A tryptophan sits in a loop of the HPF/RaiA family ribosome-associated protein from Skermanella, offering its broad ring to a binder. This protein is our target, and we start from a helical minibinder of 90 residues. Every structure and binding outcome here is computed rather than measured.

Target sequence: MIKIEITLSTARLNADRAWDDQFDPVDYAHKLEGRLRPRLEHVVVRTTALGHDHNVDIILPDKAADRQDMTDMLARRIVEAVRSFHQEAPGTVSRLPPRRFQGTG

Starting binder, our first lead: MSEKEKVKKLFQEFEDIMKSALKKLLKGYEEAHKEIKEKYEKGEISKKEKEELEKEVDEYAAERGRDYMKLYRQGMKEYDELIKKIEENE

The two are predicted to dock like this:
């Protein structure tokens, strides 16, 4: 069984977002996980502050040596799916606390 | 590049992102107050409405500021943990 862990950087997630239009990182992770699970039943999405050089970590079983080429292909598909989800995120993902002030911009 | 150097670079990028986010927060806060003041001076809102909107903007910006500080502290903790992990494997 392949366990897939995706680690998202909270800081990078919102780097280009306006101060009052920040994604809720918990909701982002939850909805990304839900988007992936129809095809990747054992996926977990986590957030960290820093992140890593790789946005996607694939945790293999201890005896995974025979799966390297399949793991590489799967990782590429997952990265593409995450990028696709990010393009949809503005219309999908909740924001950190809703604005209470109207008419200020 | 060594593992330590990669982690130090990752933290530098994180710090740059956080500094930019704080700068955007402060600018957005100032712009929001300016808009409220302008609406009051034009007679579009009452003094009571102006004070209520200012309070809401202050509270929102303060909450975002606290969230940024928490995230920065979390990033420092993660950095320390990554460095320790690398040193344990040396």
């Amino acid at each position: 069984m392949i366990k897939i862990e995706i680690t998202l950087s909270t800081a990078r997630l919102n780097a280009d977002r306006a101060w009052d239009d920040q994604f809720d990182p918990v909701d982002y992770a939850h909805k990304l996980e839900g988007r992936l699970r129809p095809r990747l039943e054992h996926v977990v999405v986590r957030t960290t502050a820093l992140g890593h050089d790789h946005n996607v970590d694939i945790i293999l079983p201890d005896k995974a040596a025979d799966r390297q080429d399949m793991t590489d292909m799967l990782a590429r598909r997952i990265v593409e799916a995450v990028r696709s989800f990010h393009q949809e995120a503005p219309g999908t993902v909740s924001r950190l606390p809703p604005r209470r002030f109207q008419g200020t911009g | 590049m060594s593992e330590k150097e990669k982690v130090k670079k990752l933290f530098q990028e994180f710090e740059d992102i956080m500094k930019s986010a704080l700068k955007k927060l402060l600018k957005g806060y100032e712009e929001a107050h300016k808009e409220i003041k302008e609406k009051y001076e034009k007679g579009e809102i009452s003094k009571k409405e102006k004070e209520e909107l200012e309070k809401e903007v202050d509270e929102y910006a303060a909450e975002r500021g606290r969230d940024y500080m928490k995230l920065y502290r979390q990033g420092m903790k993660e950095y320390d943990e990554l460095i320790k992990k690398i040193e344990e494997n040396e």

Problem: What is the predicted binding consequence of the binder mutations L10F/Y60H?

Solution: Greatly reduced binding. In the current lead, L10 on helix 1 rests against target L50, G51 and H52, while Y60 on helix 2 meets target W19, D20, P97 and F101. The mutant cannot be placed reliably, and the effects of the bulkier phenylalanine and smaller histidine cannot be separated.

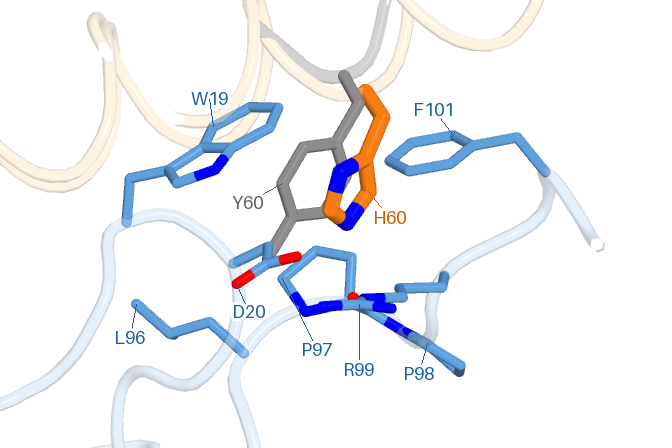
Y60H overlaid on the lead's pose near target W19, D20, P97 and F101, with the old side chain gray, the new one orange and target residues blue. Here and below, any dashes link polar atoms that lie close in one sampled model; some don't hold up in repeat predictions, and the text doesn't count them.

Problem: Would L25H/L71M be expected to mature affinity?

Solution: No, predicted affinity erodes sharply. L25 on helix 1 touches target W19, and L71 on helix 2 touches target T10, A11 and A49. No convincing complex emerges, perhaps because polar histidine or flexible methionine replaces leucine poorly.

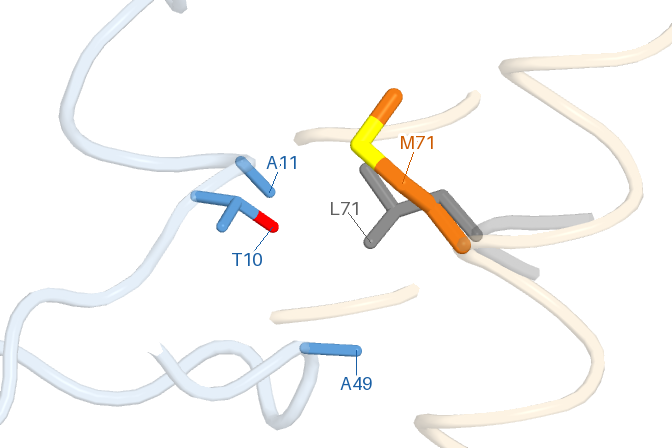
L71M beside target T10, A11 and A49.

Problem: Will the target be bound less tightly after L10S/Y60L?

Solution: No, about equally tightly in the prediction, and the lead stays. The small S10 only grazes target L50, while L60 retains target W19 and D20. New contacts, from binder A32 to target F101 and binder E63 to target P97, may compensate.

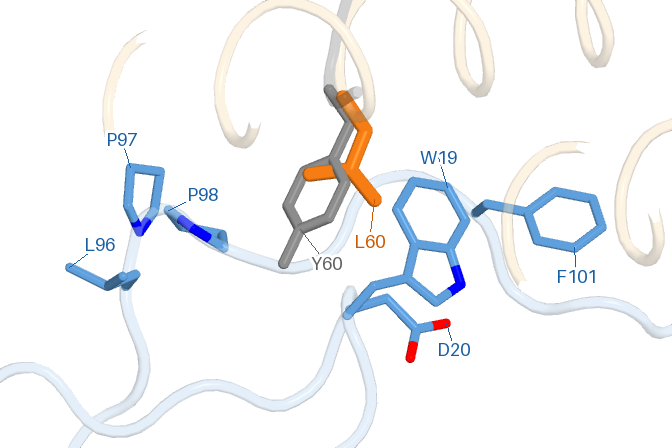
Y60L with target W19, D20, P97 and F101.

Problem: What does Y29E/A32G mean for binding?

Solution: Predicted binding falls steeply. Both helix 1 residues originally brush target W19, and the mutant has no dependable pose. Added charge near the ring, or a helix loosened by glycine, could be responsible.

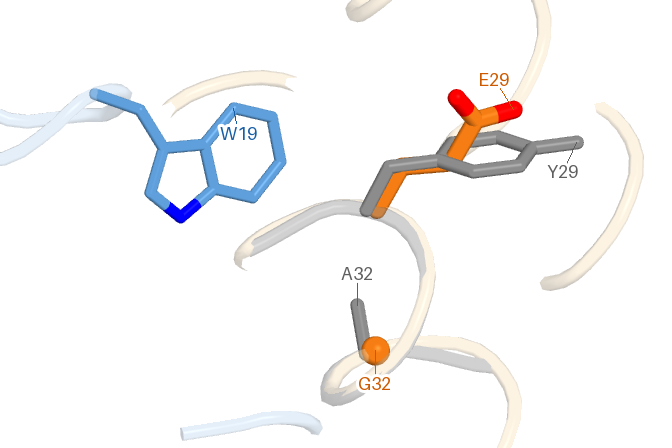
Y29E and A32G overlaid on the lead's pose near target W19.

Problem: Would A61K count as an affinity-maturing mutation?

Solution: No, modelled affinity drops heavily. A61 on helix 2 lies at the edge of target W19. A long, charged lysine may fit badly there, which could explain why no clear binding mode remains.

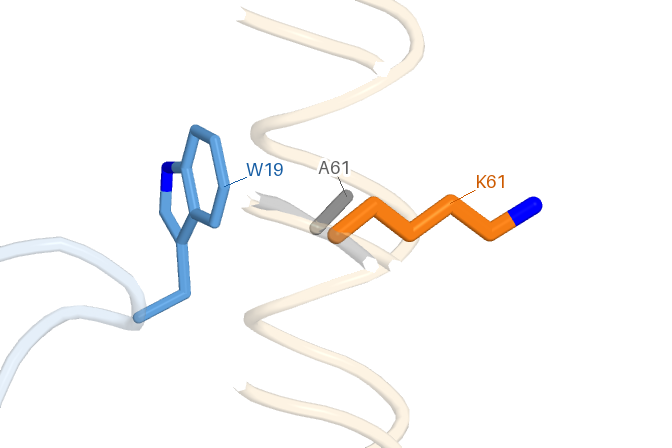
A61K superimposed on the lead's pose beside target W19.

Problem: Will K6E loosen the binder's hold?

Solution: No, the predicted hold is about the same, and the mutation is not kept. K6 on helix 1 only skims target D53, and glutamate makes no lasting contact. Tolerating a charge reversal suggests that this pairing contributes little.

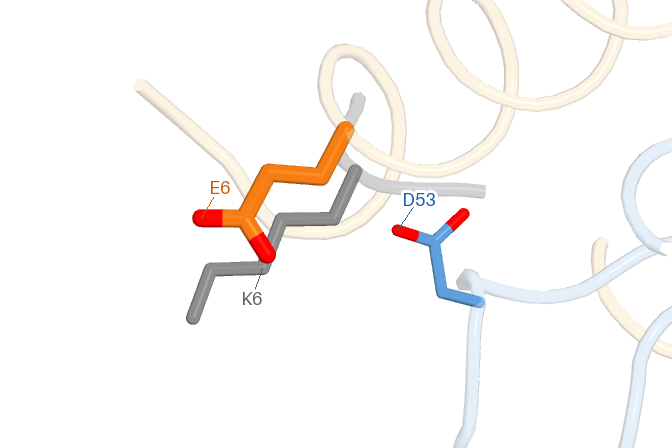
K6E near target D53.

Problem: How does F14Y affect binding?

Solution: Computed binding is much weaker. F14 on helix 1 nestles against target A11, A49 and L50. Tyrosine adds just a hydroxyl, yet the pose becomes uncertain, suggesting that this nonpolar patch lacks room or a partner for it.

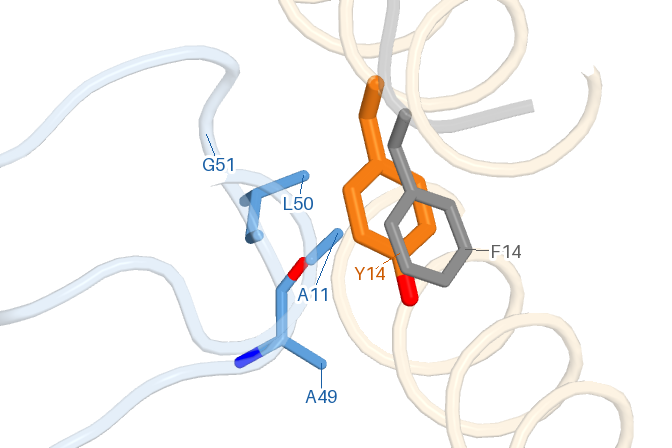
F14Y among target A11, A49, L50 and G51.

Problem: Does R64K mature affinity?

Solution: No, it severely erodes predicted affinity. R64 on helix 2 leans on target P97, whereas the mutant finds no reliable placement. Lysine preserves the charge, so arginine's reach or flat guanidinium group may be what matters.

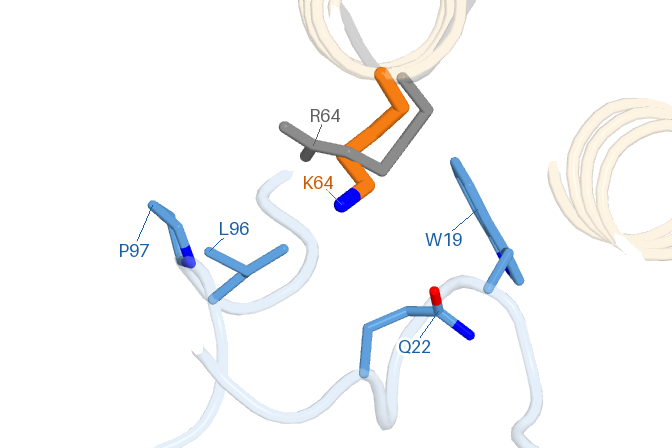
R64K with target W19, Q22, L96 and P97.

Problem: Will the target be held less tightly after E35L?

Solution: Yes, far less tightly, the prediction says. E35 on helix 1 has no persistent target contact in the current lead, so the contacts do not explain why leucine leaves the pose unresolved.

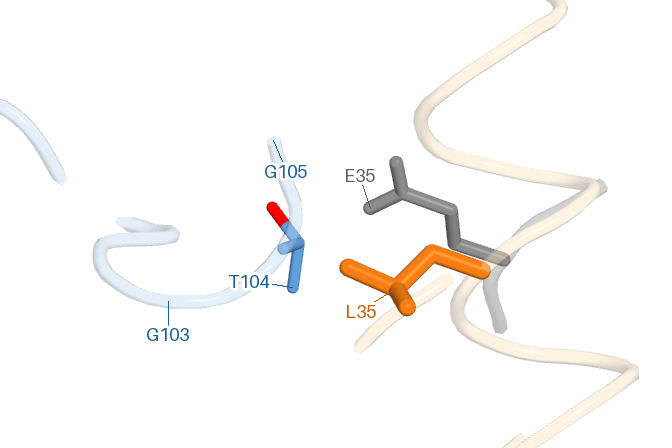
E35L near target G103, T104 and G105.

Problem: What is the binding consequence of M18Y/G28F?

Solution: A large predicted loss. On helix 1, M18 lightly touches target A11 and G28 grazes target W19. The mutant yields no trustworthy complex, possibly because one or both new rings crowd the interface.

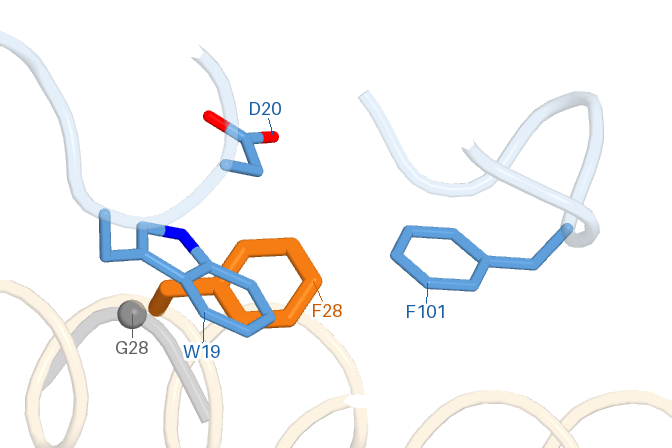
G28F overlaid on the lead's pose with target W19, D20 and F101.

Problem: Would E13L be considered affinity-maturing?

Solution: No, expected affinity falls sharply. E13 on helix 1 forms a salt bridge with target R12. Leucine cannot supply that charge pairing, a plausible reason why the binder's placement becomes doubtful.

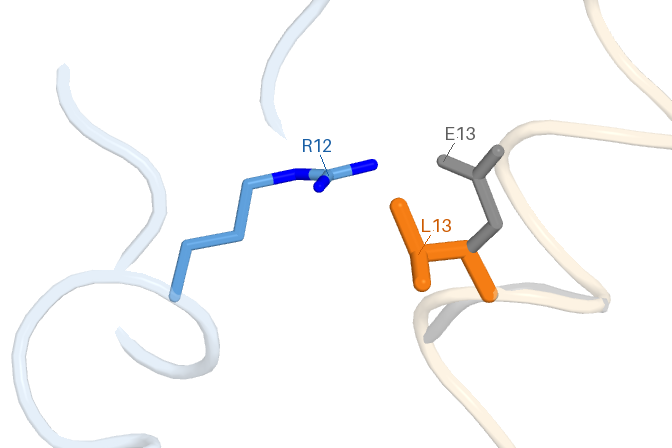
E13L superimposed on the lead's pose beside target R12.

Problem: Will the target be bound less tightly after A21Q/E56D?

Solution: No, it is predicted to be bound more tightly, and this mutant becomes the current lead. A21 on helix 1 has no stable contact, but glutamine's longer, polar side chain hydrogen-bonds to target Q22 and the backbone of target N14, A15 and R17. On helix 2, D56 settles against target F101, where E56 only brushes target R100 and F101.

Elsewhere, binder Y60 trades target P97 for R99, and binder L10 loses target G51 and H52. The hydrogen bonds are an appealing explanation, but neither mutation is tested alone.

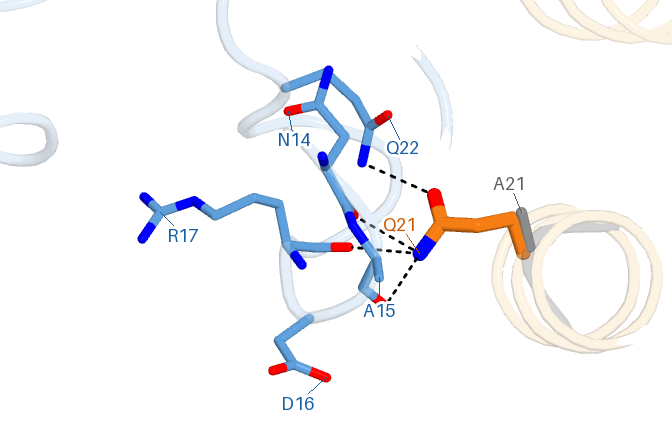
A21Q with target N14, A15, R17 and Q22.

Problem: What does adding D67I do to binding?

Solution: It enhances predicted binding, and joins A21Q/E56D in the current lead. D67 on helix 2 has no regular partner, while isoleucine rests against target L96, probably a better chemical match for that greasy side chain. Binder L10 regains target G51 and H52, and binder Y60 hydrogen-bonds to the backbone of target D20, although binder Q21 loses its bond to target R17.

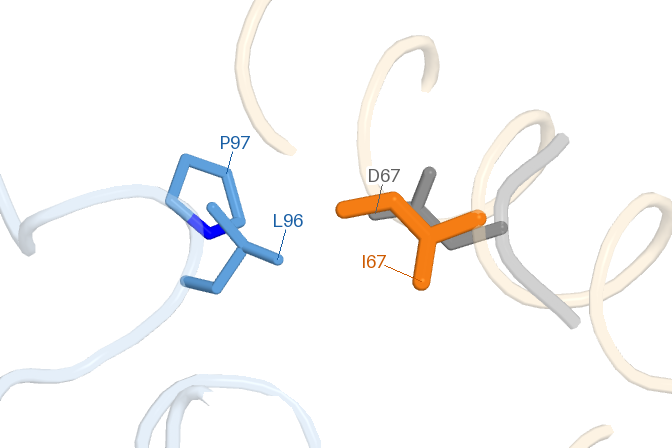
D67I beside target L96 and P97.

Problem: Would F14V mature the current lead's affinity?

Solution: No, computed affinity erodes badly. The smaller valine meets target G51 and H52 instead of A11, A49 and L50. Binder E13 and I17 turn from target R12 to H52, breaking the salt bridge, and I17 also loses target A15. Binder Q21 gains a backbone bond to target A11. Helix 1 seems to slip without its phenylalanine.

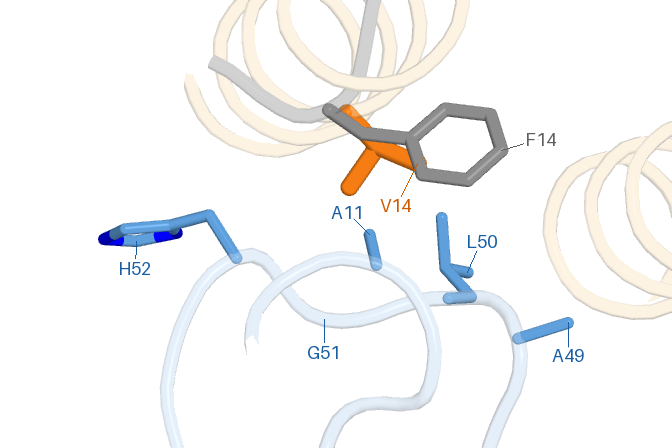
F14V with target A11, A49, L50, G51 and H52.

Problem: Will G28L/E35Y weaken the hold on the target?

Solution: Yes, the modelled hold is far weaker, with no clear pose. In the current lead, G28 skims target W19, and E35 now touches target T104 and hydrogen-bonds to the backbone of target G105. Crowding the tryptophan or disturbing these tail contacts could each hurt.

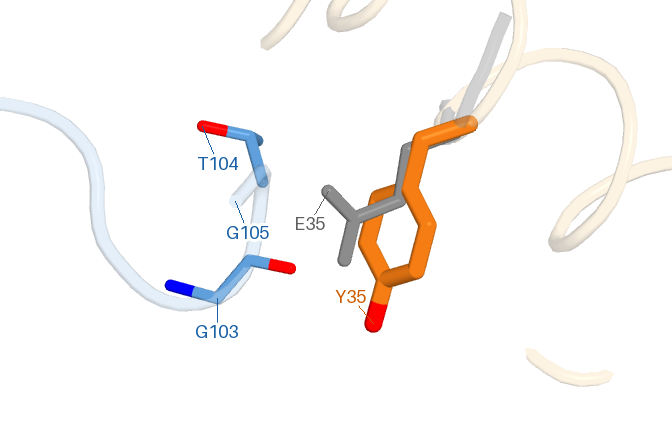
E35Y overlaid on the lead's pose near target G103, T104 and G105.

Problem: How does binding respond to A61F/L71K?

Solution: It is predicted to drop greatly, leaving no credible pose. Phenylalanine adds bulk where binder A61 grazes target W19, and lysine brings charge where binder L71 meets target T10, A11 and A49. Either could be to blame.

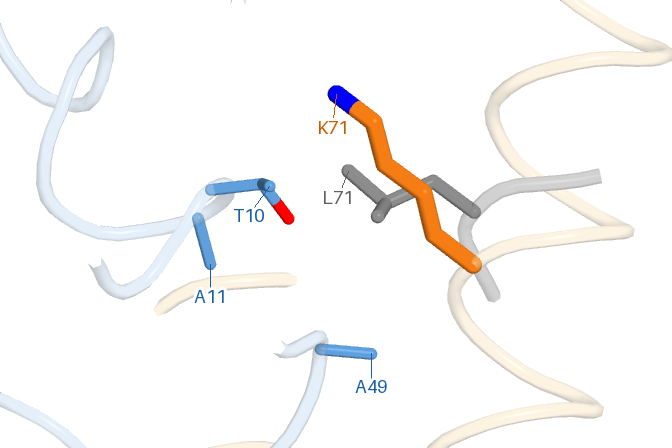
L71K beside target T10, A11 and A49.

The best design overall carries A21Q/E56D/D67I and is predicted to bind far better than the start, with a confidently modelled interface.

Final sequence: MSEKEKVKKLFQEFEDIMKSQLKKLLKGYEEAHKEIKEKYEKGEISKKEKEELEKDVDEYAAERGRIYMKLYRQGMKEYDELIKKIEENE

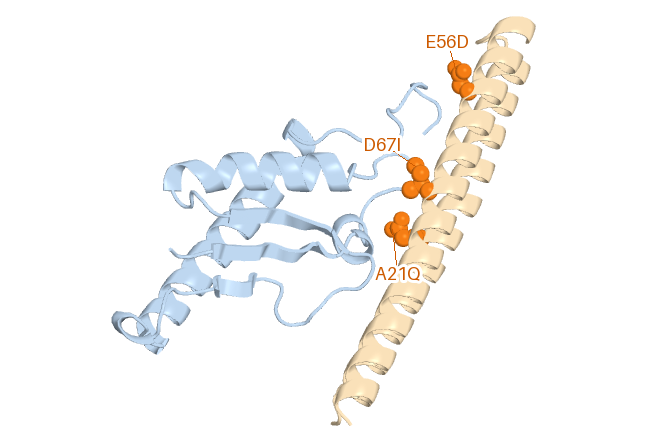
The final complex, with the target pale blue, the binder pale orange and side chains that differ from the start as orange spheres.

So what does this target want? Around target A11, R12, A49 and L50, the predictions favor phenylalanine at binder position 14 and glutamate at 13. Binder I17 and L71 supply nonpolar packing, and binder E78 bonds to the loop backbone. The predictions also favor a hydrophobic isoleucine at 67 against target L96 and arginine at 64 beside target P97. Glutamine at 21, reaching the backbone of target N14 and A15, is favored together with aspartate at 56 near target F101.

Binder L25 and Y60 cover target W19, though L10S/Y60L suggests some latitude at positions 10 and 60. The predictions argue for keeping alanine at 61, glutamate at 35 and, less certainly, glycine at 28, which changes only in paired mutations. They disfavor added bulk or charge at the tryptophan's edge, and even such modest swaps as F14Y and R64K.